# A helical minibinder on a BRCT domain of PAX-interacting protein 1

The starting design is an 89-residue minibinder that rests its first two helices against a BRCT domain of mouse PAX-interacting protein 1. Every structure and every effect on binding described here is a model's estimate, plausible perhaps, but never measured.

Target sequence: PGGKPCSQHIISVTGFVDNDRDDLKLMAYLAGAKYTGYLCRSNTVLICKEPSGLKYEKAKEWRIPCVNAQWLGDILLGNFEALRQVQYS

Starting binder sequence: SAARAKRIAELKRRVDDLGVRIMEILEKQGLVSKRTKDIFAQIHDRVMDSDDPLAAFRNVVAERSKKETDERAKRMLRIMERQIRKAAQ

Co-folded model of the target and the binder:
Amino acid sequence: PGGKPCSQHIISVTGFVDNDRDDLKLMAYLAGAKYTGYLCRSNTVLICKEPSGLKYEKAKEWRIPCVNAQWLGDILLGNFEALRQVQYS
Amino acid sequence: SAARAKRIAELKRRVDDLGVRIMEILEKQGLVSKRTKDIFAQIHDRVMDSDDPLAAFRNVVAERSKKETDERAKRMLRIMERQIRKAAQ
């Protein structure tokens, strides 16, 4: 059931605007994830353009994994080894 | 134009940071619920789709405040309005 690789994820993003943000939102949907524009403690992953900024700092404080956009792209292309990658810790 | 696009991107980064601060306040005041998160997400999405994000944030919050009947959501909207006002100064 489902069969979506990110169905347990609630994704937020930081550092992306306009088309880049819209693309990530669509990619999150295609991977089966929930997406929020905000970040709160219930989010499960933060996709970061850079390892900086207030969202990034809060994600680290709350121990939410921080990854780059390639992480989600790799998962959509079927490379599920990306699920084990830690890009920013 | 490139100057306009740069200004819009900067305003959206400011709105994103403001959203993180607002969510922290909501958490500390016990105002986070499924309903308030849903409303916040809807507002955030509309604002991030706008070419004038701070004005959109103010207007959408004011518009929603006129209709909202849930007390927790009304408190959230007042907090949002105050934080938007502070950010404009």

On helix 1, the binder's D17, V20 and R21 gather around the target's L54, while its K12, D16, E24 and E27 form salt bridges with the target's D18, K55, K58 and R41, respectively. The binder's M23 joins K37, F40 and A41 of helix 2 around the target's Y38. Further along helix 2, H44 lies on the target's G37, and D45, M48 and D49 face the target's R21 and K25.

Each variant is built from the best design so far, called the parent, and compared with it. All swaps are in the binder.

## Helix 2 against the target's K25 and Y38

The first variant, D45→G, replaces a helix 2 aspartate that forms a salt bridge with the target's K25. Computed binding goes down. Glycine makes no lasting contact with the target, so the likely cost is the missing charge pair, perhaps along with some helix stability.

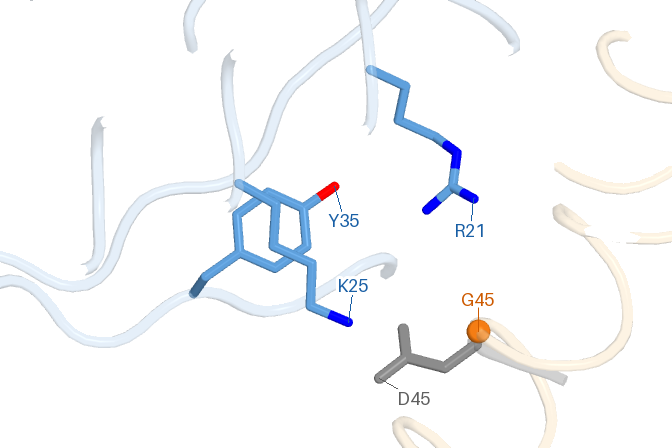
D45→G beside the target's R21, K25 and Y35, with the old side chain in gray, the new residue in orange and target residues in blue. Each close-up shows one of several predicted models, with close polar atoms joined by dashes; a bond that most other predictions lack is treated as absent in the text.

D45→R exchanges the same partner of the target's K25 for a long, basic residue. This variant scores below the parent. The arginine puts a positive charge near that lysine, and the binder's E24 no longer rests against the target's K58. Attraction has presumably turned into repulsion.

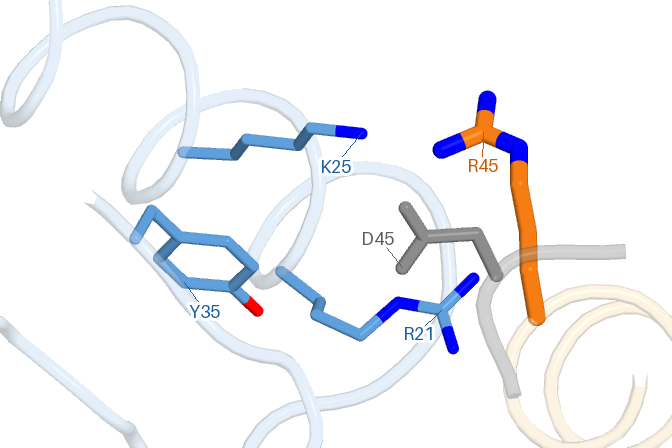
D45→R with the target's R21, K25 and Y35.

A41→G removes the methyl group with which this helix 2 position leans on the target's Y38. The predicted effect is positive, and the variant becomes the parent. Glycine only grazes the tyrosine, so no new contact accounts for the gain. Since glycine usually weakens a helix, one possible reading is that the extra room lets the surfaces settle together well enough to repay that cost.

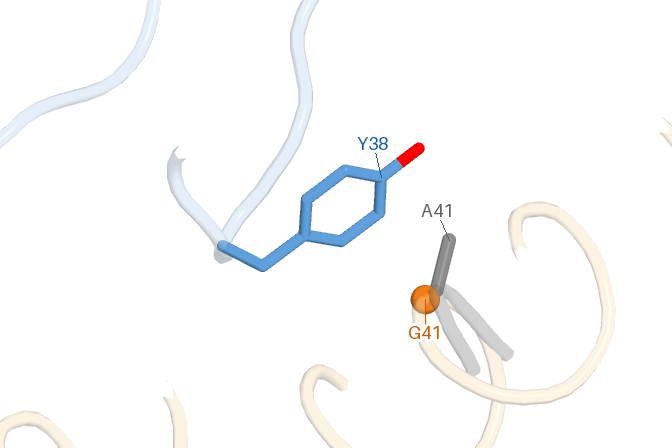
A41→G next to the target's Y38.

K37→M + D45→R pairs two helix 2 swaps, at a lysine lying against the target's Y38 and at the aspartate bridging to its K25. Computed binding drops sharply. Methionine keeps the contact with Y38, while arginine again brings like charges together. That repulsion probably contributes, but the methionine is never tried alone, and its share of the loss is unknown.

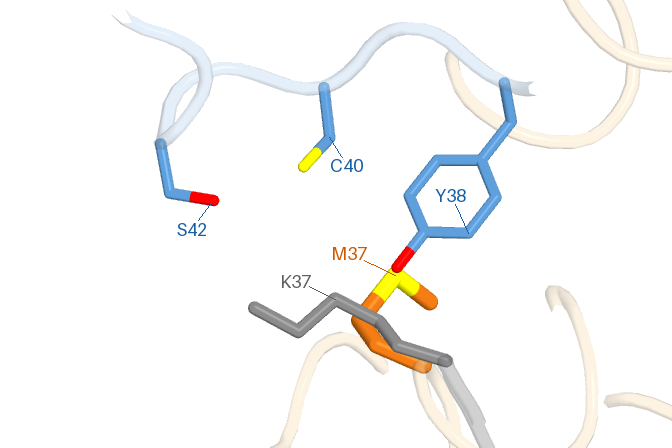
K37→M among the target's Y38, C40 and S42.

## The two contact helices and the scaffold around them

D16→E + H44→I + D52→A reaches three parts of the binder. D16, on helix 1, touches the target's K55 and forms a salt bridge with it; H44, on helix 2, covers the target's G37; and D52, in a loop, has no persistent target contact. The combination outperforms the parent in silico and is carried forward.

E16 still touches K55, though without the salt bridge. It now lies against the target's T14 and hydrogen bonds to that residue and to the backbone of G15. I44 stays on G37, and A52 remains out of contact. Glutamate's extra reach may suit these polar groups, and isoleucine may make a better cover for an exposed glycine, but no single swap can be credited.

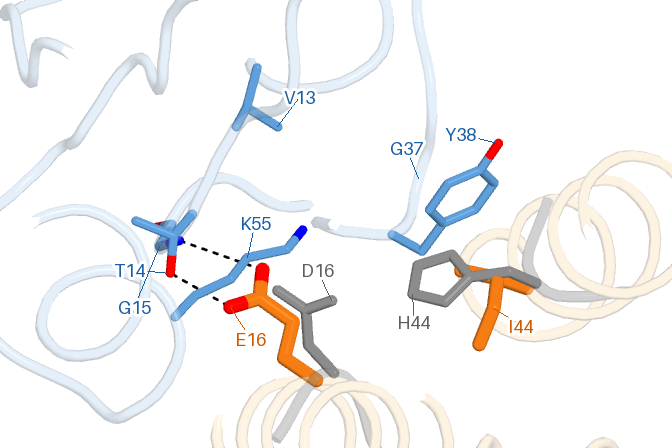
D16→E and H44→I with the target's V13, T14, G15, G37, Y38 and K55.

In the new parent, the binder's K37 still lies on the target's Y38, while its D45 only brushes the target's R21, K25, Y35 and G37. With K37→Y + D45→E, computed binding is essentially unchanged, and the parent is kept.

Y37 touches the target's Y38 and C40. E45 forms salt bridges with the target's R21 and K25, and both rests on and hydrogen bonds to its Y35. Elsewhere, the binder's D17 gains a hydrogen bond to the backbone of the target's L54, and M23 loses touch with the target's C40. An acid evidently fits position 45, yet a richer set of contacts need not improve a prediction.

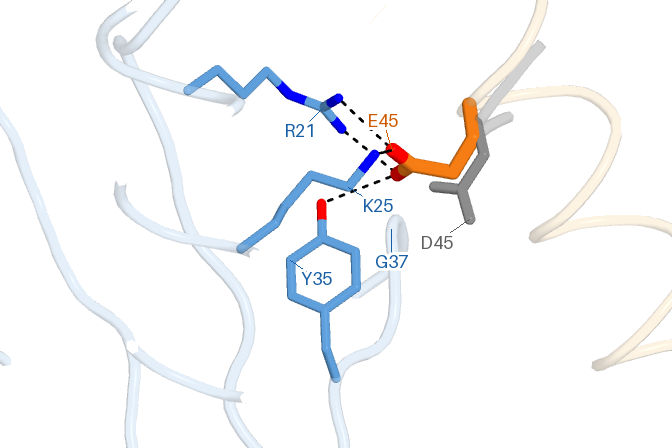
D45→E facing the target's R21, K25, Y35 and G37.

E71→P + I79→V + Q83→E alters three helix 4 residues, none in regular contact with the target. The predicted effect is neutral, and the swaps are left behind. The new residues also stay clear of the target, although the binder's M23 slips off the target's C40. Distance from the interface probably explains the tolerance.

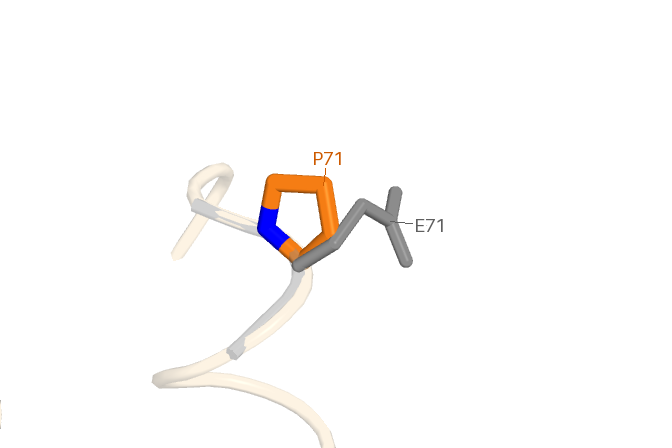
E71→P, with no target residue near enough to be drawn.

R13→Q + V32→L changes a helix 1 arginine and a loop valine, neither of which holds a contact with the target. The pair is predicted to boost binding, and this variant takes over as parent.

Q13 lightly brushes the target's T14, G15 and G53, while L32 stays out of contact. Hydrogen bonds appear from the binder's D17 to the backbone of the target's L54 and from D45 to the target's Y35, as M23 leaves the target's C40. The benefit may be indirect, through a small adjustment in how the helices sit, and could come from either swap.

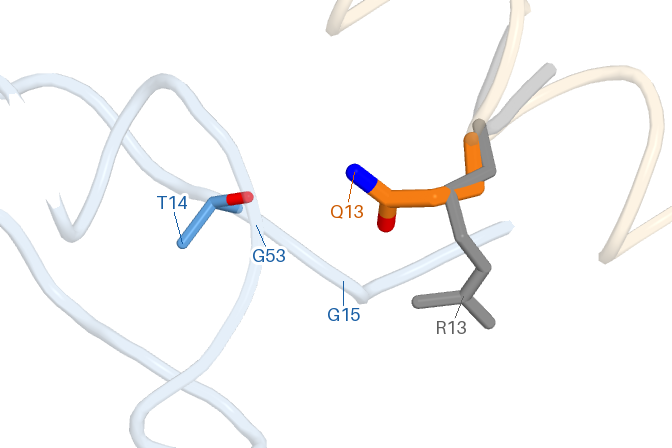
R13→Q near the target's T14, G15 and G53.

## Helix 1 along the target's L54 and the loop after T14

D17→E + R21→K + E27→Q makes three conservative changes on helix 1. The binder's D17 and R21 both lie against the target's L54, with D17 also hydrogen bonded to its backbone, and E27 forms a salt bridge with the target's R41. The variant underperforms in silico.

E17 and K21 keep touching L54, but the backbone hydrogen bond is gone, and Q27 scarcely reaches R41. The binder's E16 and D45 also lose their hydrogen bonds to the target's G15 and Y35. Even similar residues can differ enough in length or charge to undo polar contacts, which plausibly explains the combined loss.

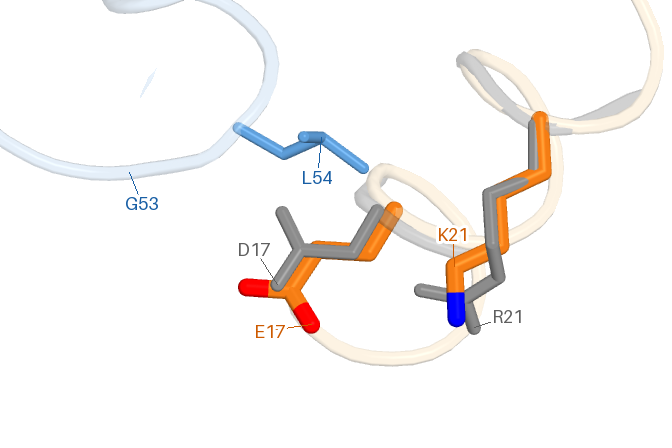
D17→E and R21→K by the target's G53 and L54.

K12→R + Q13→D acts on neighbours in helix 1. K12 rests on the target's V17 and pairs with its D18, while Q13 skims the target's T14, G15 and G53. The predicted effect is negative.

R12 keeps the salt bridge but leaves V17, and D13 has no stable contact. The binder's E16 and D17 lose their hydrogen bonds to the target's backbone, and D45 loses a salt bridge that it makes with the target's R21 in the parent. Contacts gained with the target's K55, C40 and S42 apparently do not compensate.

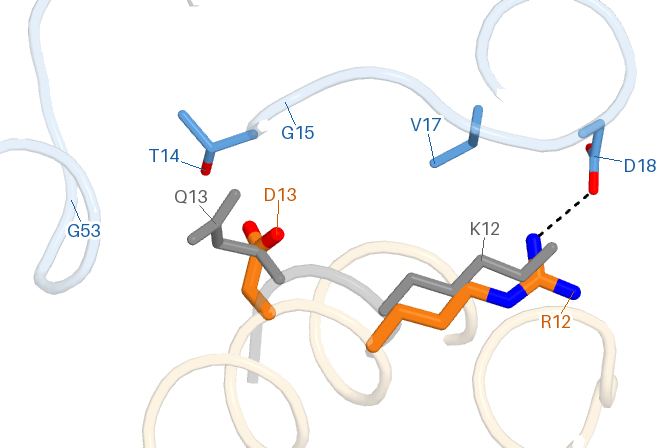
K12→R and Q13→D with the target's T14, G15, V17, D18 and G53.

K12→Y puts an aromatic ring in place of that same lysine, the partner of the target's V17 and D18. The variant scores level with the parent and is not adopted. Tyrosine keeps the V17 contact and gives up the salt bridge, while the binder's D49 picks up bridges to the target's R21 and K25. The pairing with D18 therefore seems dispensable, at least when other contacts can adjust.

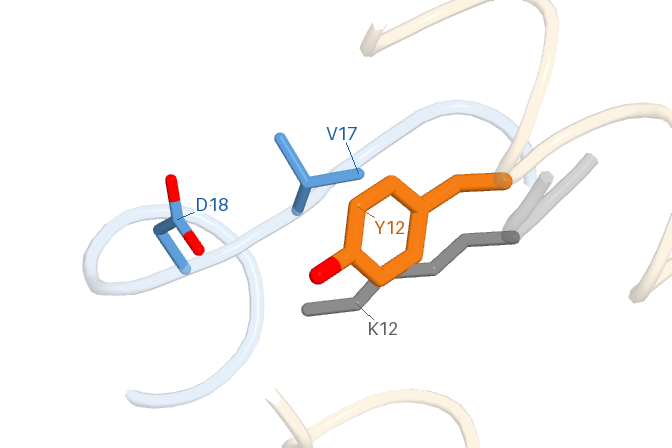
K12→Y beside the target's V17 and D18.

A9→I enlarges a helix 1 residue that hardly reaches the target's V17. Computed binding holds steady, so the parent stands. Isoleucine touches V17 just as faintly, suggesting that this position is too peripheral for added hydrophobic bulk to help.

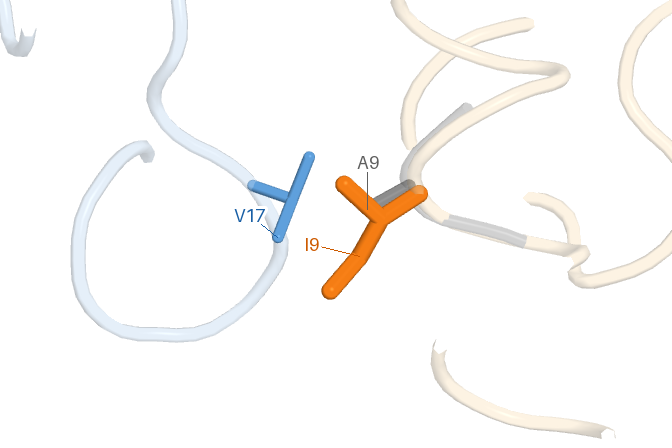
A9→I near the target's V17.

E16→D + D45→R changes an acid on each contact helix. E16 hydrogen bonds to the target's T14 and G15 backbone, while D45 bridges to the target's R21 and hydrogen bonds to its Y35. Together the swaps are predicted to diminish binding.

D16 keeps a hydrogen bond to T14 and restores the salt bridge with the target's K55, but misses G15. R45 gives up the aspartate's contacts and sits near the positive charge of the target's K25. Because D45→R is unfavorable alone in the starting design, this result cannot establish that the shorter acid at 16 does harm.

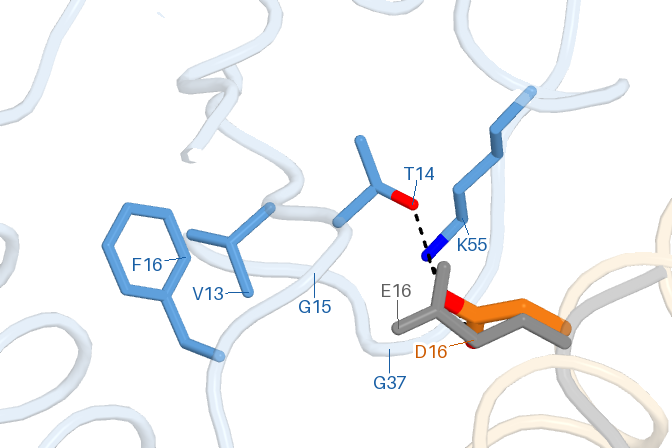
E16→D among the target's V13, T14, G15, F16, G37 and K55.

## The target's Y38 patch and its basic surroundings

F40→L replaces a helix 2 ring that sits against the target's Y38. The variant scores about the same as the parent, which is retained. Leucine makes only a glancing contact with the tyrosine, so close aromatic packing from this position appears optional, perhaps because the binder's M23 and K37 also cover Y38.

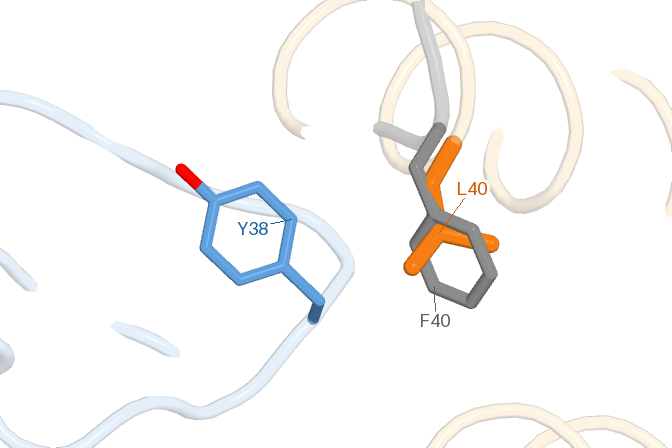
F40→L next to the target's Y38.

M23→K + E27→K introduces two lysines on helix 1, where M23 leans on the target's Y38 and E27 pairs with its R41. This variant scores far below the parent. The model cannot place it reliably on the target, so no new contacts can be described. Replacing a hydrophobic contact with a charge and reversing the charge opposite R41 are both plausible causes.

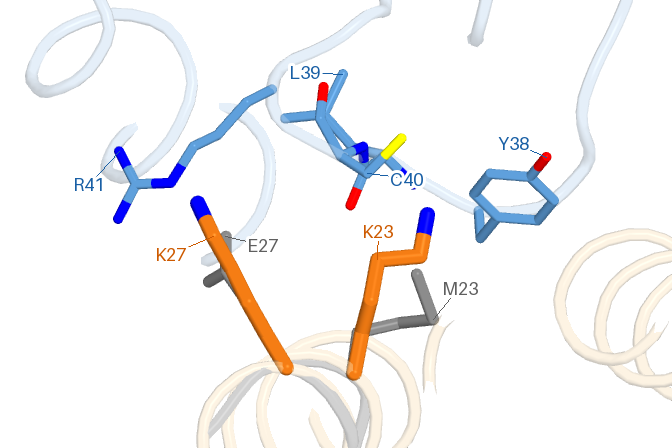
M23→K and E27→K, laid onto the parent's pose, with the target's Y38, L39, C40 and R41.

Q13→K + I44→K places one lysine on each contact helix. Q13 just reaches the target's T14, G15 and G53, and I44 covers its G37. Computed binding falls.

K13 only grazes G53. K44 hydrogen bonds to the backbone of G37 but brings its charge near the target's K55. The binder's E16 trades its G15 hydrogen bond for a salt bridge with K55, D45 loses its bond to the target's Y35, and D49 gains a bridge to the target's R21. Extra positive charge on an already basic surface is a likely burden, though the two swaps cannot be separated.

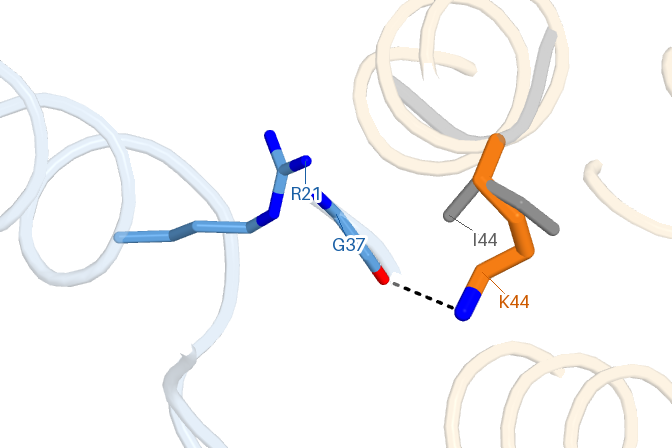
I44→K with the target's R21 and G37.

Q13→E + E24→Q + K37→F alters the light contact of Q13 near the target's T14, the salt bridge from E24 to the target's K58, and the contact of K37 with the target's Y38. The predicted effect is strongly negative. No trustworthy bound arrangement emerges, leaving the cause open. Loss of the K58 pairing is one candidate, and an acid at 13 is another, since Q13→D also belongs to a variant that scores lower. The earlier tolerance of a variant with Y37 makes a ring at that position a less obvious suspect.

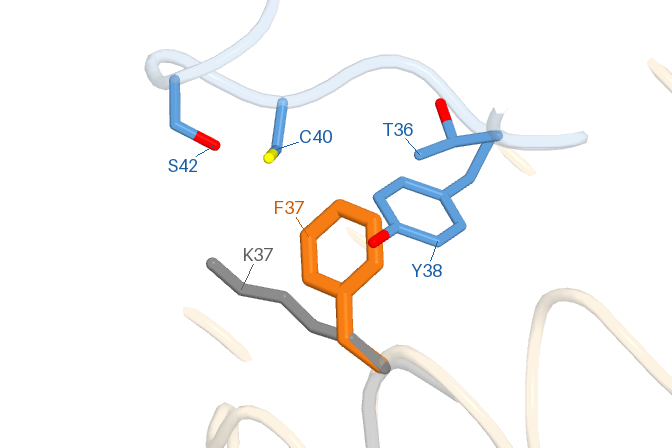
K37→F, laid onto the parent's pose, with the target's T36, Y38, C40 and S42.

## The interface as a whole

The best design carries R13→Q + D16→E + V32→L + A41→G + H44→I + D52→A. It scores far above the starting design, and its interface is predicted with confidence.

Final binder sequence: SAARAKRIAELKQRVEDLGVRIMEILEKQGLLSKRTKDIFGQIIDRVMDSDAPLAAFRNVVAERSKKETDERAKRMLRIMERQIRKAAQ

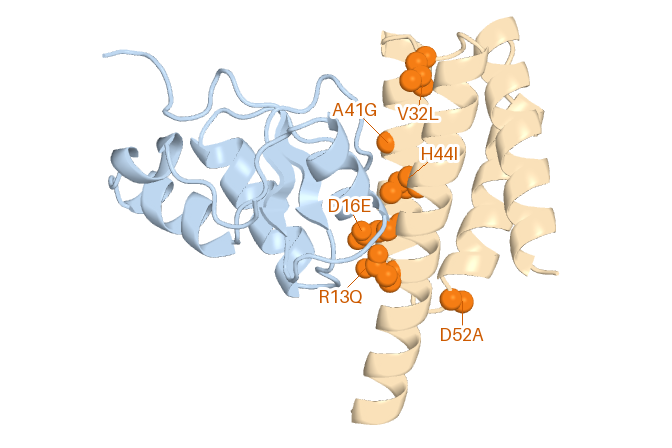
The final complex, with the target in pale blue, the binder in pale orange and side chains that differ from the start as orange spheres.

The predictions favor a binder that covers the target's L54, Y38 and G37 and meets the surrounding basic residues with acids. The clearest evidence is at binder position 45, facing the target's R21, K25 and Y35: aspartate suits it, glutamate appears acceptable, and glycine and arginine lower computed binding. At 41, beside the target's Y38, glycine is preferred to alanine.

The remaining preferences rest on combined swaps or retained contacts. On helix 1, they point to a neutral Q13, E16 reaching the target's T14 and G15, D17 with V20 and R21 around the target's L54, a hydrophobic M23 on its Y38, and acids at 24 and 27 for its K58 and R41. On helix 2, they point to nonpolar I44 over the target's G37. Binder positions 9, 12 and 40, and the tested sites on helix 4, accept change with little predicted effect. The changes to avoid, by these predictions, are added positive charge opposite the target's K25, R41 or K55, and removal of the acids that answer its basic side chains.